# Designing a minibinder against a Peptococcus acyltransferase

An arginine closes the target chain, a long, positively charged side chain beside a helix rich in alanine and leucine. The target is a predicted GNAT-family N-acyltransferase from Peptococcus, or possibly one domain of it.

Target sequence: MVKVQWGMPAEAEAIRRTVFIEEQAFVEEFDALDDLALHLVVYDDDVPVGTARVFSNPDEPEIYRIGRVAVSKRSRKSGAGRRVMALAEALILAQGGQRVELHAQAQAKGFYEKCGYQQQGPGFMEEDCPHVLMVKELVLR

Starting binder: SFEEELKEFRENVNYLGDTAMEVLGDPEVIAVILGMMYNYQVRRLRREGIELTDEKLKQLFDVVVDKTIELYNQ

Backbone model:
């Protein structure tokens, strides 16, 4: 089961509070983009276990960003992260997206590489944590 | 032409439906995704100035319906 909606659902808010605020001490987790983005939630047996948000820059509508990728701690070895990414990419393709960009925590780079992303450019600091820009081209074939 | 657009839409729906089904394994989820493809396709064709009569809208929608039924029968 999944949930997909414009604007942030309560299940996504809850997962993000646990993962980013409680576990990672993120200070400014929620922002105005939460009202504008397409949000997704993946479930295991009616329990929400993973979420992300997707959006495009109005100036470059073929380029999408995936952000706020979070998986509940208990589900991190269950493939939930791959399901989140697969759903996000399918939603992007369905809307005509051709390229995905995301800011990955440097320690998660390997996960995104297994999803077909490549680092572009040098690392940078965001929220006092090392990040890298990861990119993937999407094709309908 | 609308006929060329319809052919291309069918190919894209078939490809995305099949590839998403392999990874997600849930035809209800895929049906939602294909519905979004329909909505995007209709908006895009209207922006490009293509007149979408009720018959043309049904042809586009039937592409999604036919694929959804196919996936439920797997």
């Amino acid at each position: 089961m999944v949930k997909v909606q414009w604007g942030m659902p309560a299940e996504a808010e809850a997962i993000r509070r646990t993962v980013f605020i409680e576990e990672q001490a993120f200070v400014e987790e929620f922002d105005a983009l939460d009202d504008l983005a397409l949000h997704l939630v993946v479930y295991d047996d009616d329990v929400p276990v993973g979420t992300a948000r997707v959006f495009s820059n109005p100036d470059e509508p073929e380029i999408y960003r995936i952000g706020r990728v979070a998986v509940s701690k208990r589900s991190r070895k269950s493939g939930a992260g791959r399901r989140v990414m697969a759903l996000a990419e399918a939603l992007i393709l369905a809307q005509g997206g051709q390229r995905v960009e995301l800011h990955a925590q440097a320690q998660a780079k390997g996960f995104y590489e297994k999803c077909g992303y490549q680092q572009q450019g040098p690392g940078f600091m965001e929220e006092d944590c090392p990040h890298v820009l990861m990119v993937k081209e999407l094709v309908l074939r | 032409s609308f006929e060329e657009e319809l052919k291309e839409f069918r190919e894209n729906v078939n490809y995305l439906g099949d590839t998403a089904m392999e990874v997600l394994g849930d035809p209800e989820v895929i049906a939602v995704i294909l519905g979004m493809m329909y909505n995007y396709q209709v908006r895009r064709l209207r922006r490009e100035g293509i007149e979408l009569t009720d018959e043309k809208l049904k042809q586009l929608f039937d592409v999604v319906v036919d694929k959804t039924i196919e996936l439920y029968n797997q």

All structures and binding effects here are computed by a prediction model, with no laboratory measurement behind them. Each round changes the parent, the best binder so far.

## Round 1: proline in place of Met36

Problem. What does proline do in the binder's second helix?

Solution. It is computed to be strongly unfavorable. Met36 lies against target Leu91 and Gln95, while the variant has no reliable bound pose. Proline lacks both methionine's reach and a backbone NH, so it probably disrupts packing and helix together.

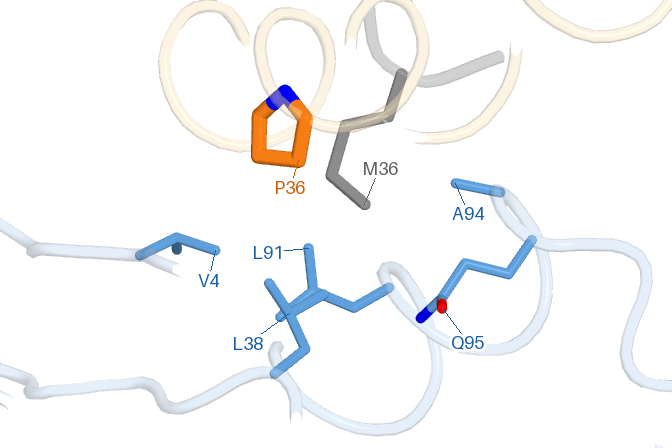
Proline in place of Met36 near target Leu91 and Gln95, with the old side chain gray, the new orange and target residues blue. Only one of the repeated predictions is pictured each time, with dashes for its possible hydrogen bonds; the text follows the consensus of the predictions, so the two can differ.

## Round 2: tyrosine in place of Leu16

Problem. How does an aromatic ring fare here in the first helix?

Solution. It comes out far behind in the prediction. Leu16 nestles among target Ala90, Leu93, Ala94 and Leu140. With tyrosine, placement becomes uncertain, perhaps because this nonpolar patch fits leucine's shape closely.

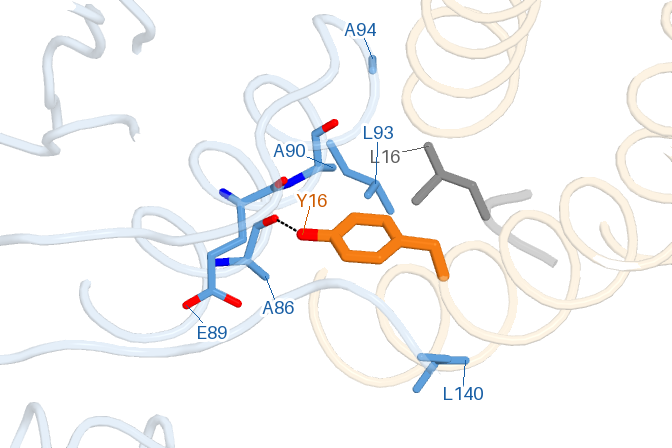
Tyrosine in place of Leu16 near target Ala90, Leu93, Ala94 and Leu140.

## Round 3: tryptophan in place of Tyr15, phenylalanine in place of Tyr40

Problem. What follows from exchanging both tyrosines for other aromatics?

Solution. The prediction is about level, and the parent stays. Trp15 keeps tyrosine's contacts with target Leu140 and Arg141 and adds Leu93. Phe40 still meets target Gln95 and Gly96, suggesting that the hydroxyl is dispensable.

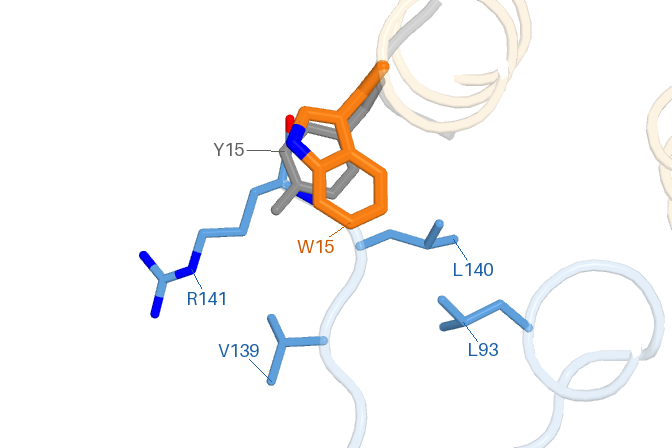
Tryptophan in place of Tyr15 near target Leu93, Leu140 and Arg141.

## Round 4: valine in place of Leu24, isoleucine in place of Val29, arginine in place of Met36

Problem. How do two aliphatic swaps combine with a new charge?

Solution. They are computed to be highly unfavorable. In the parent, Leu24 touches target Ala86 and Leu87, Val29 touches Val2, and Met36 touches Leu91 and Gln95. The variant cannot be placed reliably. Charge beside Leu91 may hurt, but no change is isolated.

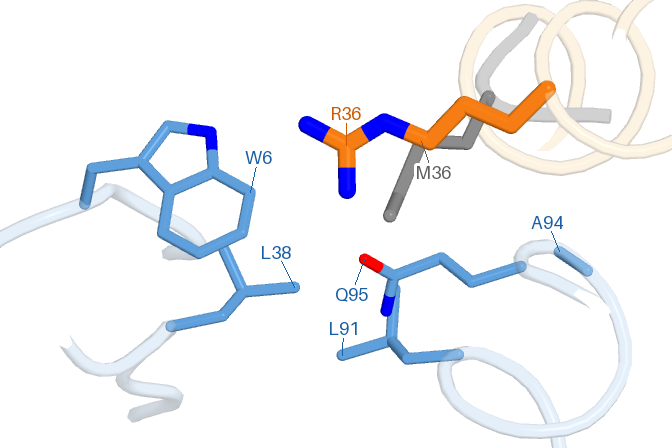
Arginine in place of Met36 near target Leu38, Leu91 and Gln95.

## Round 5: tyrosine in place of Leu16, isoleucine in place of Leu24

Problem. What happens when both leucines change?

Solution. The pair comes out far behind in the prediction, with no dependable pose. Tyr16 does that alone, so isoleucine's fit against target Ala86 and Leu87 remains unknown.

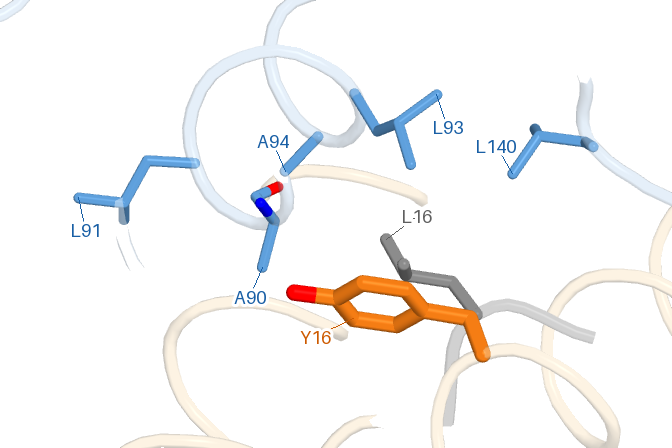
Tyrosine in place of Leu16 near target Ala90, Leu93 and Leu140.

## Round 6: phenylalanine in place of Leu24

Problem. What does a ring do at this first-helix position?

Solution. It is computed to be roughly neutral and is not kept. Phe24 covers target Ala86 and Leu87 as leucine does, but binder Val23 loses Ala86 and binder Ile33 loses Ala90. The ring seems to fit at some cost to its neighbors.

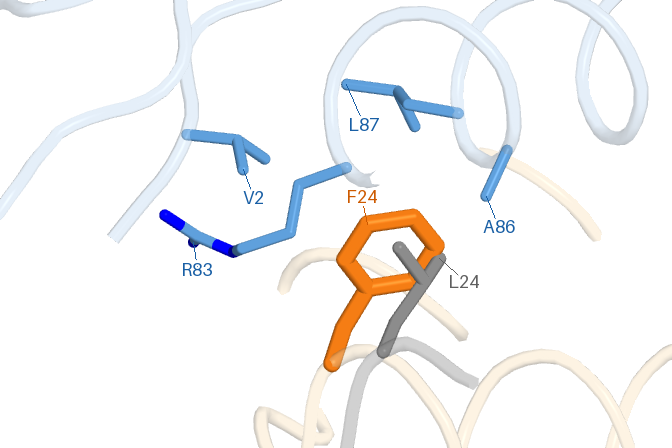
Phenylalanine in place of Leu24 near target Ala86 and Leu87.

## Round 7: phenylalanine in place of Met37

Problem. How does the same ring fare in the second helix?

Solution. It comes out behind in the prediction. Met37 rests on target Ala94, and its replacement leaves the pose uncertain. A flexible chain may settle against that small residue more easily than a rigid ring.

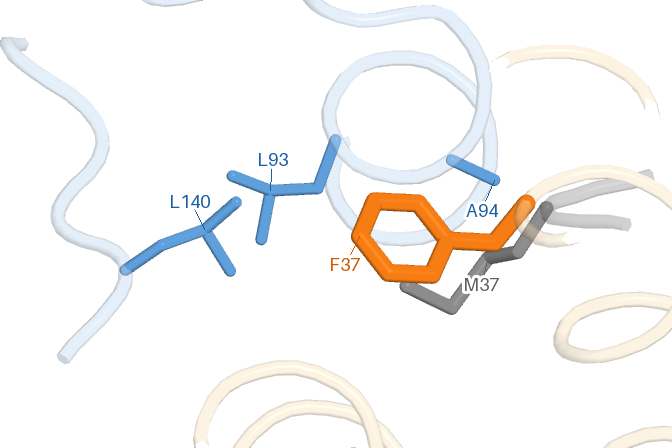
Phenylalanine in place of Met37 near target Leu93, Ala94 and Leu140.

## Round 8: leucine in place of Tyr40

Problem. What if this side chain becomes aliphatic?

Solution. The change is computed to be very unfavorable, and no trustworthy pose emerges. Tyr40 lies over target Gln95 and Gly96, where a helix ends. A flat ring probably covers that surface better than a branched chain.

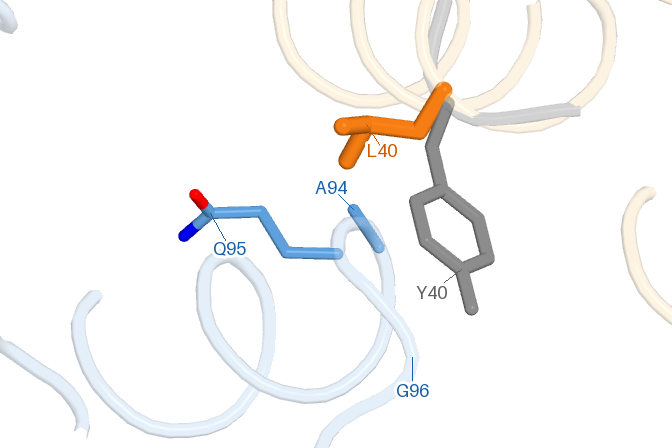
Leucine in place of Tyr40, overlaid on the parent's pose, near target Gln95 and Gly96.

## Round 9: arginine in place of Leu16

Problem. What does a long, charged side chain do here?

Solution. Arginine comes out far behind in the prediction, without a settled pose. Leucine's target partners, Ala90, Leu93, Ala94 and Leu140, are nonpolar and would offer little compensation for burying a charge.

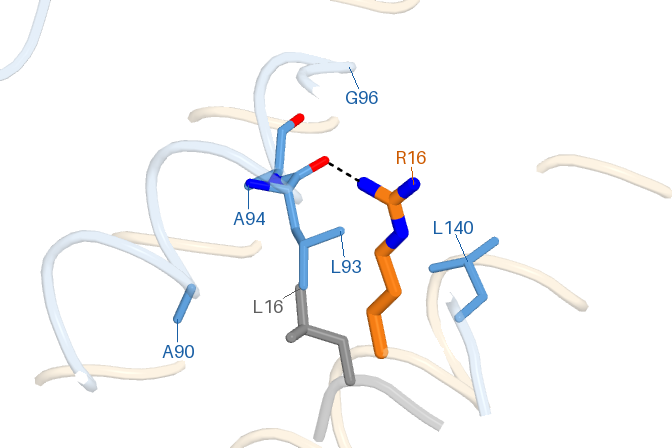
Arginine in place of Leu16 near target Ala90, Leu93, Ala94 and Leu140.

## Round 10: lysine in place of Tyr15, tyrosine in place of Leu16, leucine in place of Tyr40

Problem. How do these changes across both helices add up?

Solution. Together they are computed to be strongly unfavorable, and placement is unreliable. Tyr16 and Leu40 each do this alone. Lysine might repel target Arg141, which Tyr15 touches, but its effect is masked.

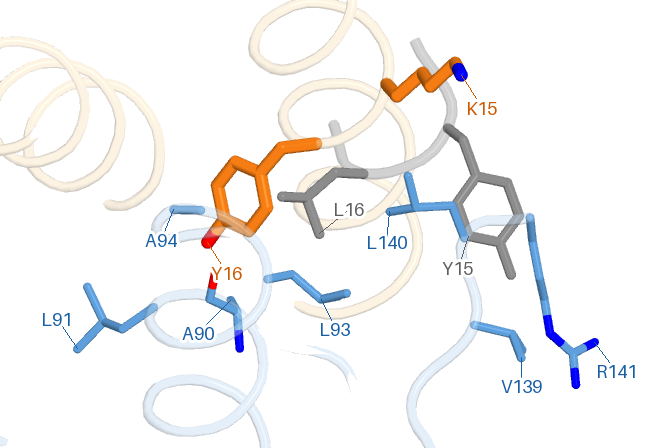
Tyrosine in place of Leu16 and lysine in place of Tyr15 near target Leu93, Leu140 and Arg141.

## Round 11: leucine in place of Val32, aspartate in place of Asn39

Problem. What do added length and a negative charge bring to the second helix?

Solution. The pair comes out far ahead in the prediction and becomes the parent. Val32 has no lasting target contact, whereas Leu32 reaches Val4 on a target strand. Position 39 has no lasting contact before or after. Wider hydrophobic packing is a plausible cause, though aspartate may contribute.

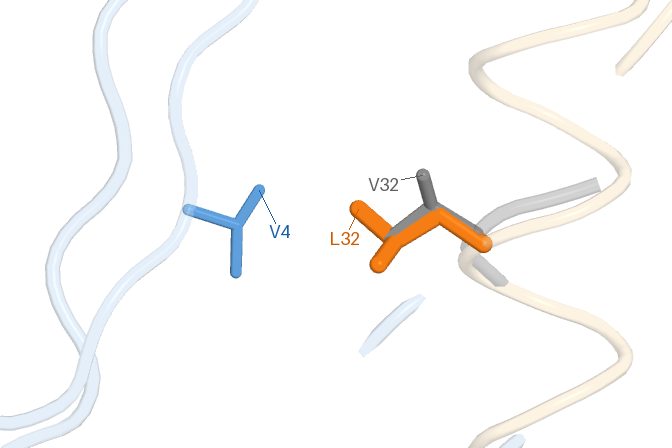
Leucine in place of Val32 near target Val4.

## Round 12: valine in place of Leu16, valine in place of Leu24, tryptophan in place of Ile33

Problem. What if two side chains shrink while another grows?

Solution. The combination is computed to be highly unfavorable. This parent sets Leu16 against target Ala90, Leu93 and Ala94, Leu24 against Leu87, and Ile33 against Ala90. The variant lacks a credible pose; valines could leave gaps, or tryptophan could crowd the interface.

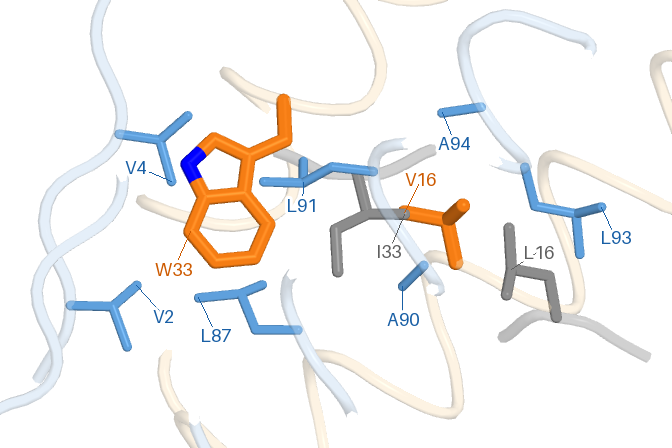
Tryptophan in place of Ile33 and valine in place of Leu16 near target Leu87, Ala90 and Leu93.

## Round 13: isoleucine in place of Leu32, histidine in place of Tyr40, lysine in place of Arg46

Problem. How does the second helix respond to these related side chains?

Solution. The prediction is essentially unchanged, so the parent remains. Ile32 retains target Val4. His40 gives up target Gly96 but hydrogen-bonds to the backbone of Gln95, consistent with a ring suiting this spot. Neither residue at 46 steadily touches the target.

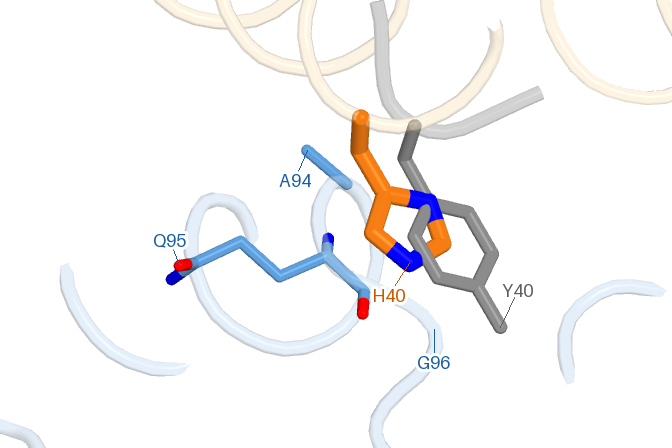
Histidine in place of Tyr40 near target Gln95 and Gly96.

## Round 14: tryptophan in place of Tyr15, phenylalanine in place of Leu24, leucine in place of Val29

Problem. What comes of enlarging all three?

Solution. The variant comes out ahead in the prediction and is the new parent. Trp15 keeps target Leu140 and Arg141, Phe24 adds Ala86 to Leu87, and Leu29 adds Leu87 to Val2. Fuller packing may outweigh the contacts that binder Leu16 and Ile33 lose with Ala90, and Val23 with Ala86. No single change can take the credit.

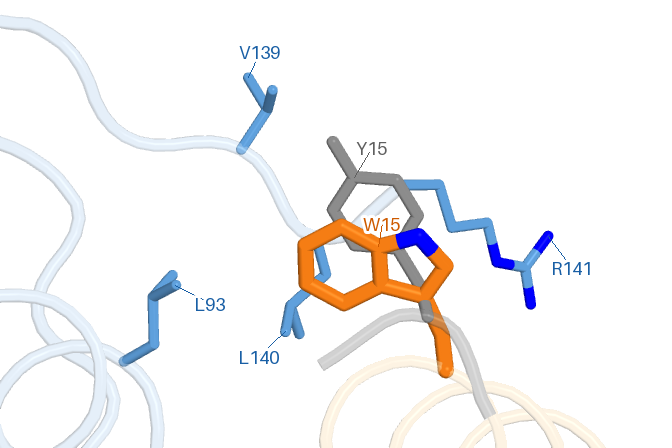
Tryptophan in place of Tyr15 near target Leu140 and Arg141.

## Round 15: glutamine in place of Glu11, tyrosine in place of Phe24, phenylalanine in place of Met36

Problem. What results from removing a charge while adding a hydroxyl and a ring?

Solution. The set is computed to be very unfavorable. Gln11 loses glutamate's salt bridge to target Arg141. Tyr24 adds hydrogen bonds to the target backbone at Ala86 and Leu87. Phe36 keeps Leu91 and trades Gln95 for Val4, Trp6 and Leu38. The lost charge pair may matter, but the contacts do not settle the cause.

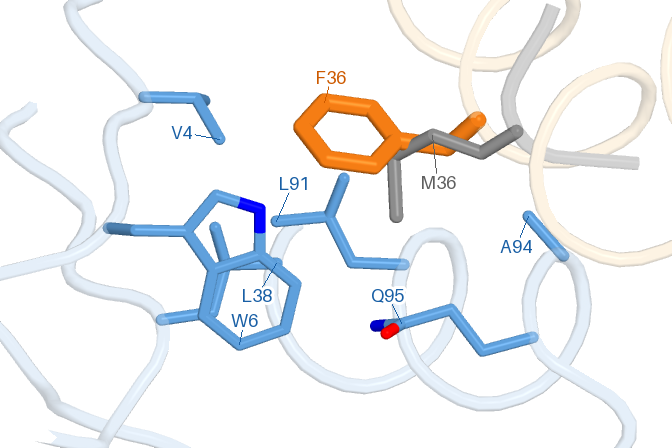
Phenylalanine in place of Met36 near target Val4, Trp6, Leu38 and Leu91.

## Round 16: valine in place of Asn12, tyrosine in place of Trp15

Problem. How do valine and a restored tyrosine fare in the first helix?

Solution. They come out far behind in the prediction. Val12 touches target Leu140 as asparagine does, while Tyr15 keeps Arg141 but loses Leu140. Earlier parents tolerate tyrosine, so valine, a weak helix former, or the pairing may be responsible.

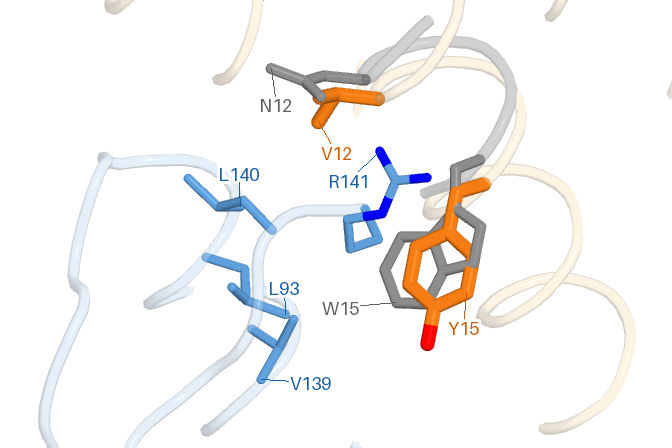
Tyrosine in place of Trp15 and valine in place of Asn12 near target Leu140 and Arg141.

## Round 17: valine in place of Ala20

Problem. What does a little more bulk do here in the first helix?

Solution. It is computed to be favorable and is kept. Ala20 has no steady target contact, and Val20 only grazes Ala90. However, binder Leu16 regains target Ala90, Phe24 reaches Val2, and Ile33 meets Leu91, suggesting that valine helps seat its neighbors.

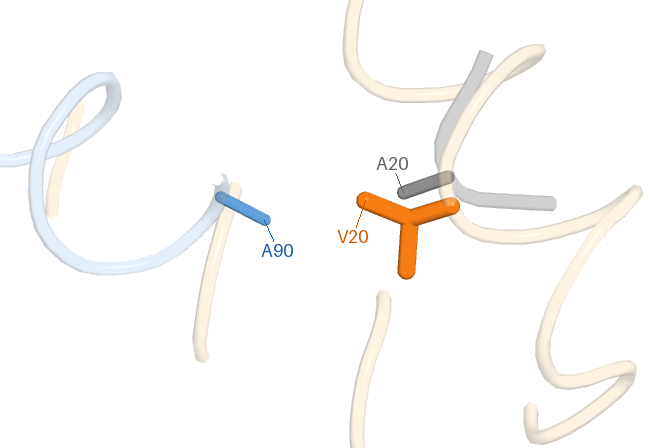
Valine in place of Ala20 near target Ala90.

## What this target wants from a binder

The best design comes from round 17. It carries Trp15, Val20, Phe24, Leu29, Leu32 and Asp39, and comes out far ahead of the start in the prediction, with a confidently modelled interface.

Final binder: SFEEELKEFRENVNWLGDTVMEVFGDPELIALILGMMYDYQVRRLRREGIELTDEKLKQLFDVVVDKTIELYNQ

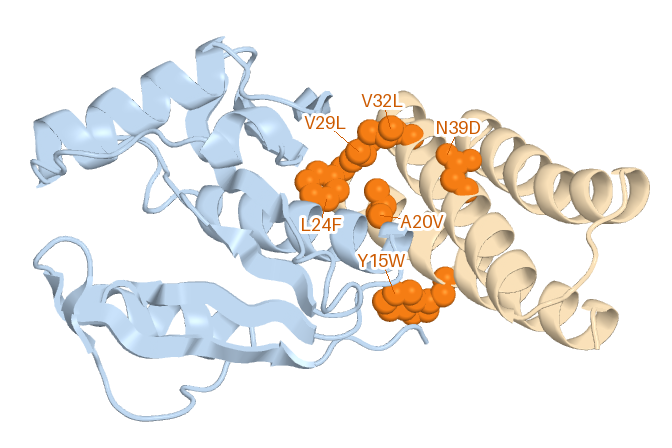
The final complex, target pale blue and binder pale orange, with side chains that differ from the start as orange spheres.

The predictions favor close hydrophobic packing along the target helix. Binder Leu16 fits among target Ala90, Leu93, Ala94 and Leu140, with valine at 20 nearby. Binder Ile33, Met36 and Met37 together cover target Leu91, Ala94 and Gln95. Phenylalanine at 24 and leucine at 29 meet target Val2 and Leu87, while leucine or isoleucine at 32 reaches Val4.

At the edges, the predictions favor a ring at binder position 40 against target Gln95, and an aromatic at 15, beside Asn12, against the target's Leu140 and Arg141. Binder Glu11 may be worth keeping, although its salt bridge is not among the final contacts.

They disfavor tyrosine or arginine at binder position 16, proline at 36, phenylalanine at 37 and leucine at 40. Changes tried only in groups remain individually unresolved.